Editing a minibinder against phosphoribosyl-ATP pyrophosphatase

The target is an archaeal phosphoribosyl-ATP pyrophosphatase.

Target sequence: MAESVILEEVFRVLEDRRIHPREGSYVSGLMAKGLRGILEKVSEEAGELVEAAEFKGEGEVVHEAADLIFHVMVLLAYKQIPLEKVFRELKERRKPR

Starting binder sequence: QPSPREVLAEDLALGDVSVKPALREAVERGYITAEEADELIAAFRRSPDEETVQRAVDLIRRR

The two are predicted to dock like this:
């Protein structure tokens, strides 16, 4: 429970950076580059996670996974898709055990 | 109103962006060199601790 709350807390910061753009902010700056800029970062982080999984250790995999999750959330915030829709999708896929 | 440099440094200090993307952005904005960023990214990968995060924050702030 506490760990899933952190993703929602981070997401609210991302939404705030979209709604109230702030010069110097990493997130606001990335959003100002537009959809293509965000997609390029998502692709970059996905590639870095793949490389870490093949050639590096657990710590590097965790770092790249966190960076990828972060940039996926930037994409969602940019497109104004609530994070809870993703959680709902995953929850609804599960079958009774 | 804080400068763009200070905003980026504060974002990193609060954990609103992580070391790698923050340092790469700092290079793109001209606050630090690519060599400085690469060195700290590598240091963070070797030792992902609060001290290394603070080194990155201090580098962006140049204090």
């Amino acid at each position: 429970m506490a760990e899933s709350v952190i993703l929602e807390e981070v997401f609210r910061v991302l939404e705030d950076r979209r709604i109230h753009p702030r010069e110097g902010s990493y997130v606001s700056g990335l959003m100002a580059k537009g959809l293509r800029g965000i997609l390029e970062k998502v692709s970059e982080e996905a590639g870095e996670l793949v490389e870490a999984a093949e050639f590096k250790g657990e710590g590097e995999v965790v770092h790249e996974a966190a960076d990828l999750i972060f940039h996926v959330m930037v994409l969602l915030a940019y497109k104004q898709i609530p994070l809870e829709k993703v959680f709902r999708e995953l929850k609804e896929r599960r079958k009774p055990r | 109103q804080p400068s763009p440099r200070e905003v980026l440094a504060e974002d990193l200090a609060l954990g609103d962006v992580s070391v790698k993307p923050a340092l790469r952005e700092a290079v793109e904005r001209g606050y630090i060199t690519a060599e400085e960023a690469d060195e700290l990214i590598a240091a963070f990968r070797r030792s992902p601790d609060e001290e290394t995060v603070q080194r990155a924050v201090d580098l962006i702030r140049r204090r």

Every structure and outcome here is computed, with nothing measured in a lab.

Round 1. Does D to A at binder position 11 reduce binding to the target?

Prediction: Yes, predicted binding falls sharply. D11, in the first helix, only grazes the target's R17, S25 and Y26, yet the alanine variant cannot be placed reliably. An acidic group may suit this polar patch even without close contact. The edit is dropped.

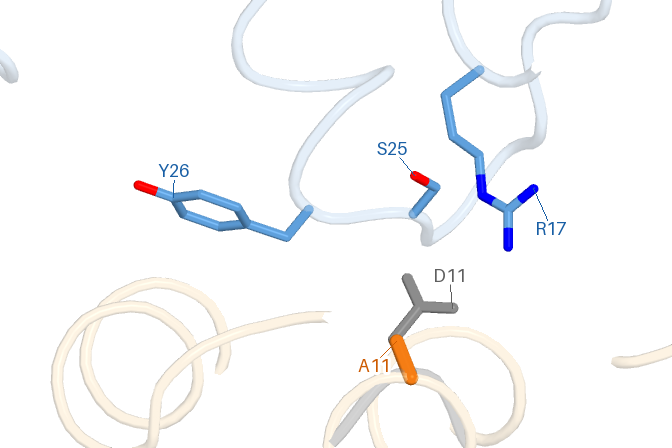
D to A at position 11, overlaid on the earlier pose, with the old side chain gray, the new one orange and target R17, S25 and Y26 blue. The close-ups each come from a single predicted structure, whose polar contacts are dashed; the text follows the consensus of the predictions, so the two can differ.

Round 2. Do P to T at position 4 and V to F at position 17 together improve or spoil binding?

Prediction: They are expected to spoil it badly. Binder P4 rests against target E23, and loop residue V17 against target Y26, while the variant has no dependable pose. Phenylalanine may be too bulky, but the edits cannot be judged separately. Neither is kept.

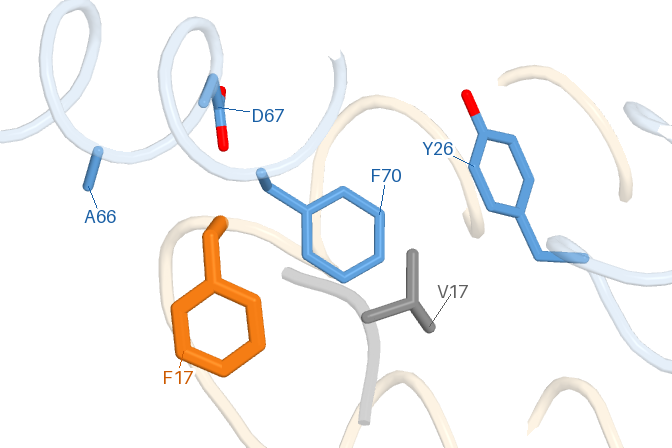
V to F at position 17, overlaid on the earlier pose, with target Y26, D67 and F70.

Round 3. Does L to Y at position 8 weaken the interaction?

Prediction: Yes, the modelled interaction weakens. Both side chains reach target Y26 from the first helix. The binder gains contacts with target R22 and F70, but its P21 loses touch with Y26, so the larger ring may disturb nearby packing. Leucine stays.

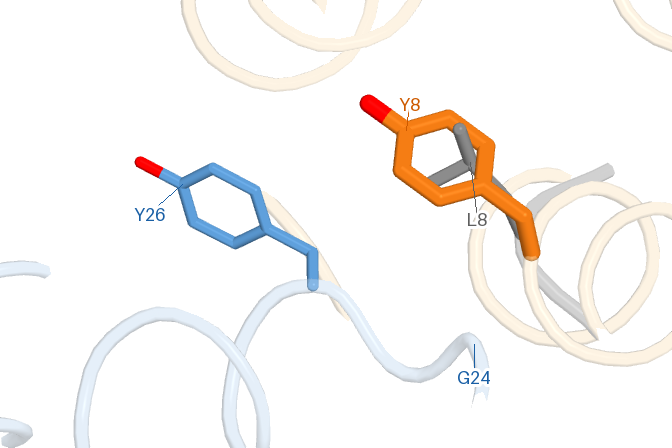
L to Y at position 8, with target G24 and Y26.

Round 4. With D to Y at position 11, would the binder lose grip?

Prediction: Yes, its computed grip loosens greatly, and no convincing complex emerges. Like alanine, tyrosine removes the acid near target R17, which suggests that charge matters here. The starting binder remains the best design so far.

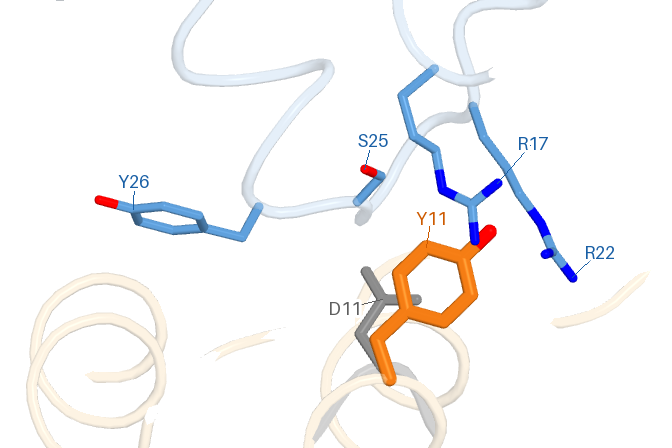
D to Y at position 11, overlaid on the earlier pose, with target R17, R22, S25 and Y26.

Round 5. How does P to D at position 4 compare with the best design so far?

Prediction: Binding is likely improved. Proline lay against target E23, whereas aspartate leans on target G24, despite the like charge of E23 nearby. Binder E10 gains a salt bridge to target R22, and binder D11 a hydrogen bond to target S25, so the first helix may sit better. The edit is carried forward.

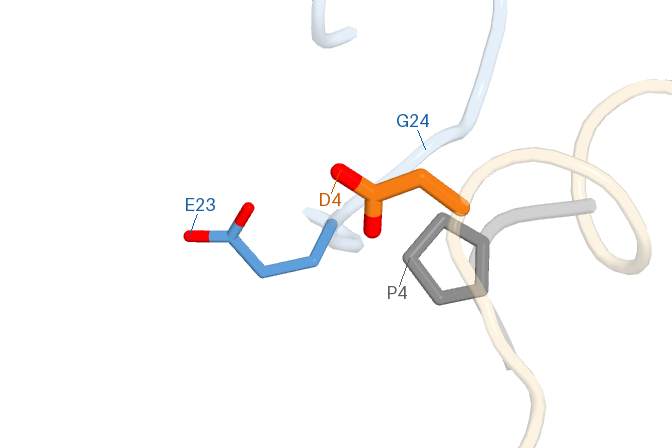
P to D at position 4, with target E23 and G24.

Round 6. Does L to D at position 8 reduce binding?

Prediction: Yes, predicted binding drops steeply, leaving the binder's placement uncertain. A charged group is probably a poor substitute for leucine against the ring of target Y26. With tyrosine also worse, a moderately sized nonpolar side chain seems preferable. Leucine is retained.

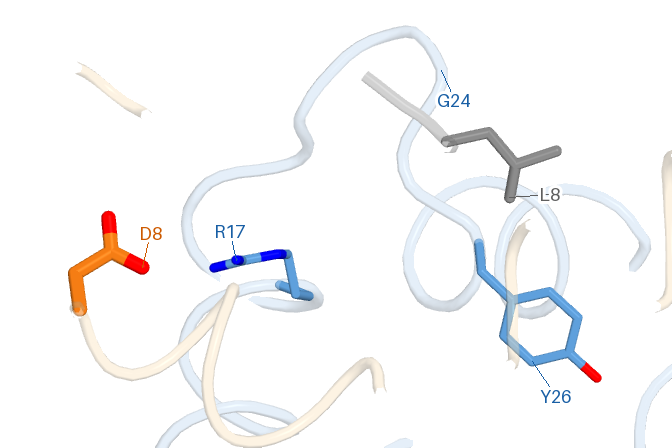
L to D at position 8, overlaid on the earlier pose, with target R17, G24 and Y26.

Round 7. Do D to P at position 4 and A to I at position 22 tend to improve or spoil binding?

Prediction: They are predicted to spoil it severely. Proline returns to target E23. Binder D11 loses its hydrogen bonds to target S25 and Y26, and binder L8 leaves Y26, although contacts form with target V13, R17 and F70. Position 22, in the second helix, makes no lasting target contact either way, so its share is unclear. Both edits are discarded.

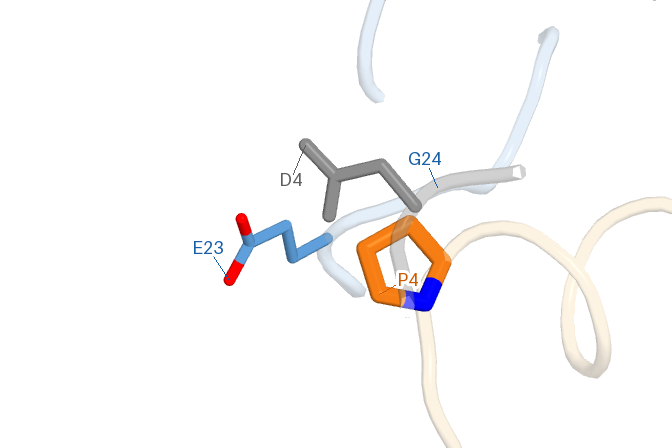
D to P at position 4, with target E23 and G24.

Round 8. Does K to L at position 20 weaken the interaction?

Prediction: Yes, the modelled interaction is far weaker. From the second helix, K20 forms salt bridges with the target's E45, E48, E64 and D67. Leucine merely brushes E64 and D67, presumably leaving this acidic cluster short of a positive partner. Lysine stays.

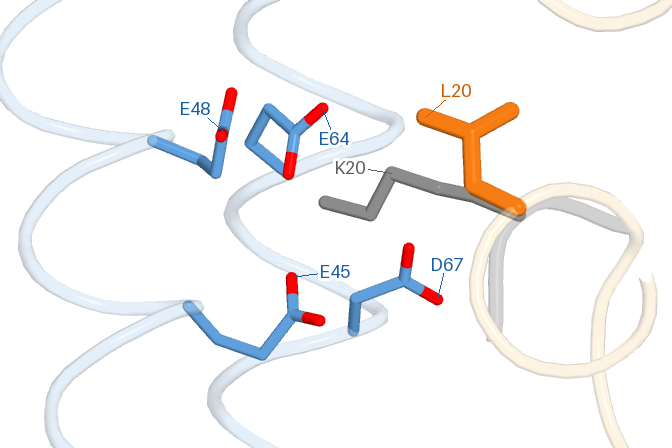
K to L at position 20, with target E45, E48, E64 and D67.

Round 9. Would V to W at position 7 loosen the binder's grip?

Prediction: Yes, its expected grip is much looser. Valine, in the first helix, fits against the target loop at R22, G24 and S25. Tryptophan yields no trustworthy pose, perhaps because its large ring has too little room there. Valine is kept.

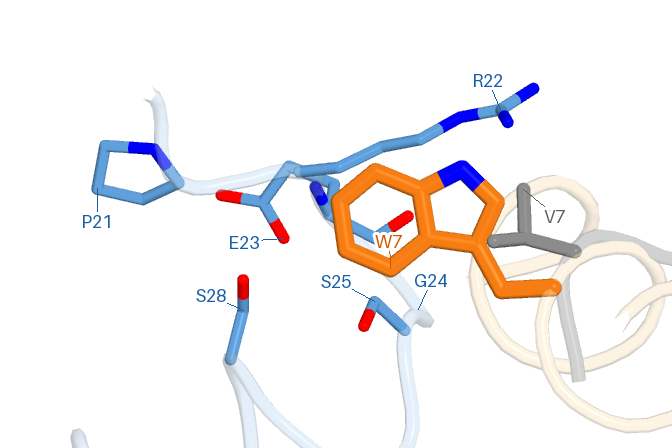
V to W at position 7, overlaid on the earlier pose, with target R22, E23, G24 and S25.

Round 10. What is expected from V to I at position 17 with E to G at position 28?

Prediction: Binding is likely much impaired. Isoleucine preserves valine's contact with target Y26, but glycine gives up the salt bridge to target K33 and may destabilize the second helix. Binder L8, D11 and P21 also lose contacts. Neither edit can be blamed alone, and both are dropped.

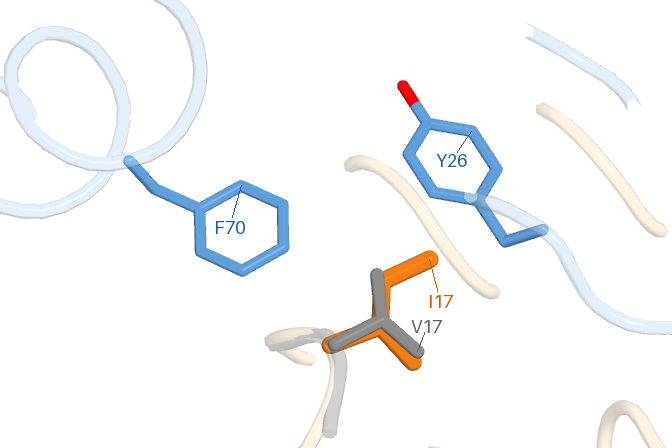
V to I at position 17, with target Y26 and F70.

Round 11. Do D to E at position 11 and P to I at position 21 reduce binding?

Prediction: No, predicted binding increases. Glutamate keeps the hydrogen bonds to target S25 and the Y26 backbone, and adds packing against S25 and a salt bridge to target R17, plausibly through its longer reach. In the second helix, isoleucine meets target Y26, D67 and H71, as proline did. The gain comes although binder L8 leaves target Y26 and binder E25 loses its salt bridge to target K33. Both edits are carried forward, their separate contributions unknown.

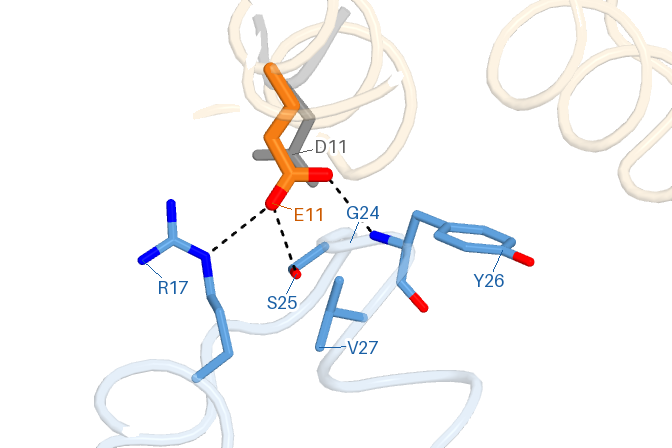
D to E at position 11, with target R17, S25 and Y26.

Round 12. Does D to L at position 16 tend to improve or spoil binding?

Prediction: It is expected to improve it. This loop position trades a salt bridge with target R17 for packing against target V13 and F70. Covering that nonpolar surface appears to be worth more, especially as binder E11 already pairs with R17. The edit joins the best design so far.

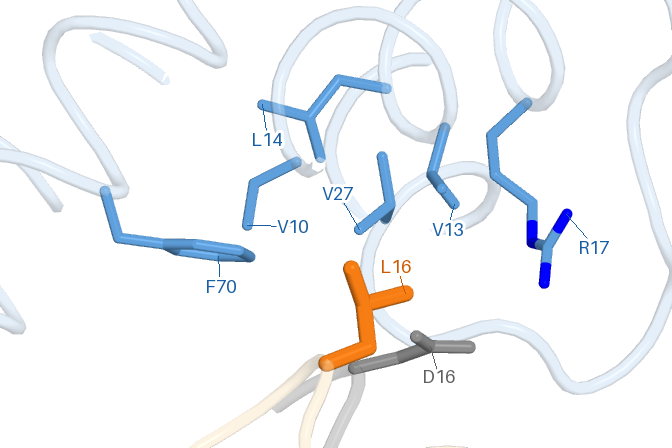
D to L at position 16, with target V13, R17 and F70.

Round 13. Does L to S at position 16 weaken the interaction?

Prediction: Yes, the computed interaction weakens greatly. Small, polar serine loses target V13 and hardly reaches target F70. It offers neither leucine's packing nor aspartate's salt bridge, which may explain the size of the loss. Leucine remains.

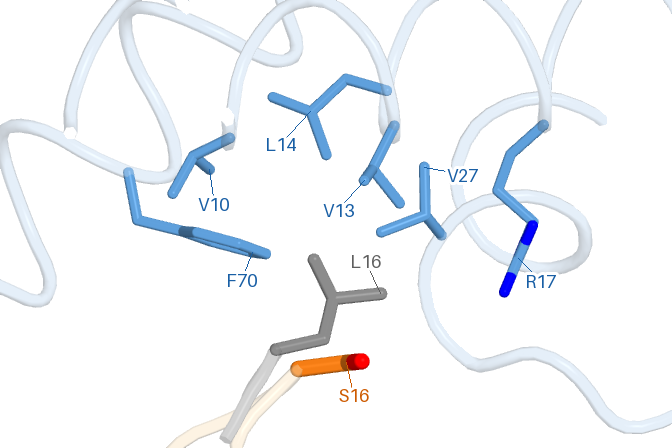
L to S at position 16, with target V13, R17 and F70.

Round 14. With I to L at position 21, would the binder lose grip?

Prediction: No, its modelled grip stays about the same. Leucine retains the contacts with target Y26, D67 and H71 and adds F70 without clear benefit. The site seems to accept either nonpolar shape, and isoleucine is kept.

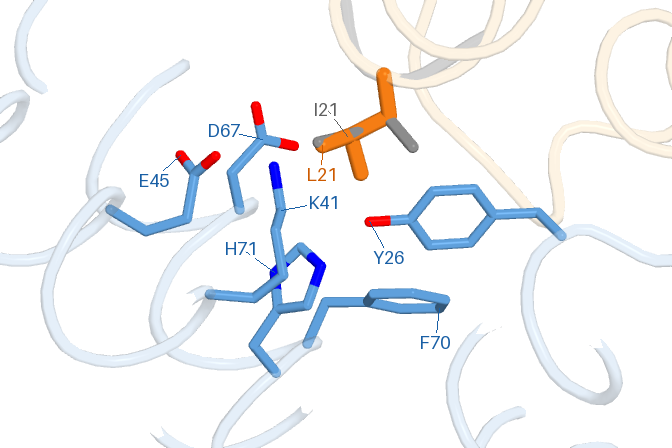
I to L at position 21, with target Y26, D67, F70 and H71.

Round 15. How do K to E at position 20 and E to K at position 25 together compare with the best design so far?

Prediction: Binding is likely far poorer. Position 20 loses its salt bridges and puts a negative charge beside target E64 and D67. Position 25, also in the second helix, still touches target Y26 but brings a positive charge near target K33. Binder R24 loses its salt bridges too. Repulsion is a plausible cause, and round 8 suggests that losing K20 could be enough. Neither edit is kept.

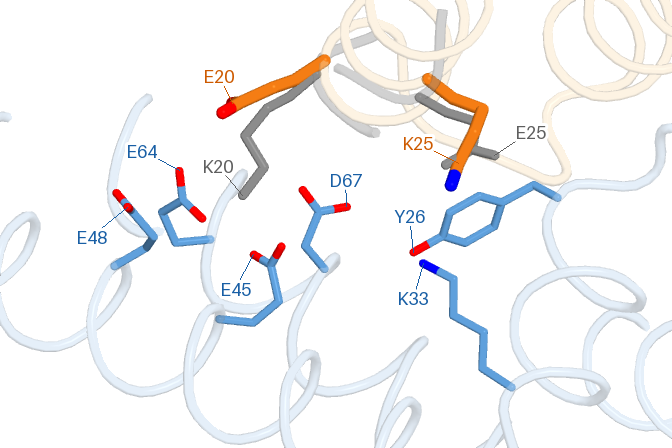
K to E at position 20 and E to K at position 25, with target Y26, K33, E64 and D67.

Round 16. Does R to K at position 24 reduce binding?

Prediction: No, predicted binding holds about level. Both residues form salt bridges from the second helix to target E44 and E48, suggesting that either positive side chain will serve. Arginine stays.

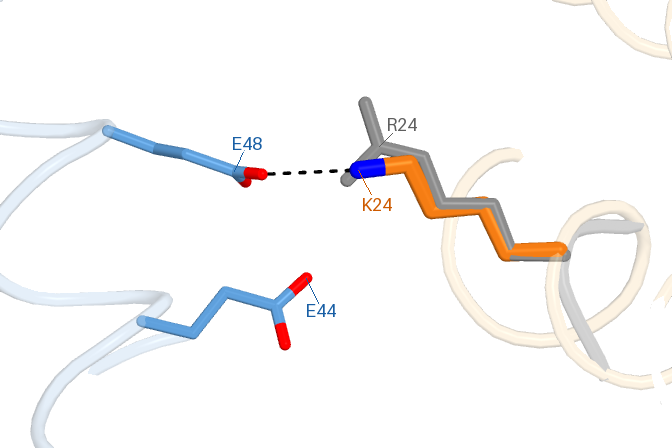
R to K at position 24, with target E44 and E48.

The best design overall carries P to D at position 4, D to E at position 11, D to L at position 16 and P to I at position 21. It is predicted to bind far better than the starting binder, with a confidently modelled interface.

Final binder sequence: QPSDREVLAEELALGLVSVKIALREAVERGYITAEEADELIAAFRRSPDEETVQRAVDLIRRR

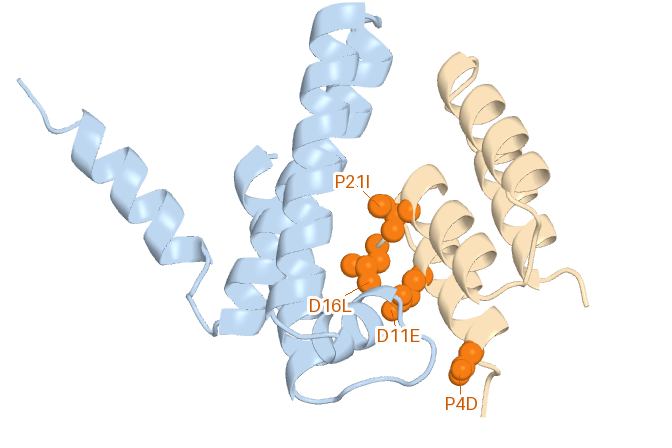
The final complex, with the target pale blue, the binder pale orange and side chains that differ from the start as orange spheres.

The predictions favor positive binder residues facing the target's acidic patch: lysine at position 20, and arginine or lysine at 24. They favor leucine at 16 against target V13 and F70, and isoleucine or leucine at 21 against target Y26 and H71. In the binder's first helix, they prefer aspartate to proline at 4, compact valine at 7, leucine at 8, and an acid at 11, where glutamate reaches target R17. The best design also keeps V17 against target Y26 and E28 paired with target K33, though neither is edited alone.

The predictions argue against great bulk at binder position 7, tyrosine or aspartate at 8, removing the acid at 11, a small polar residue at 16, and losing the positive charge at 20.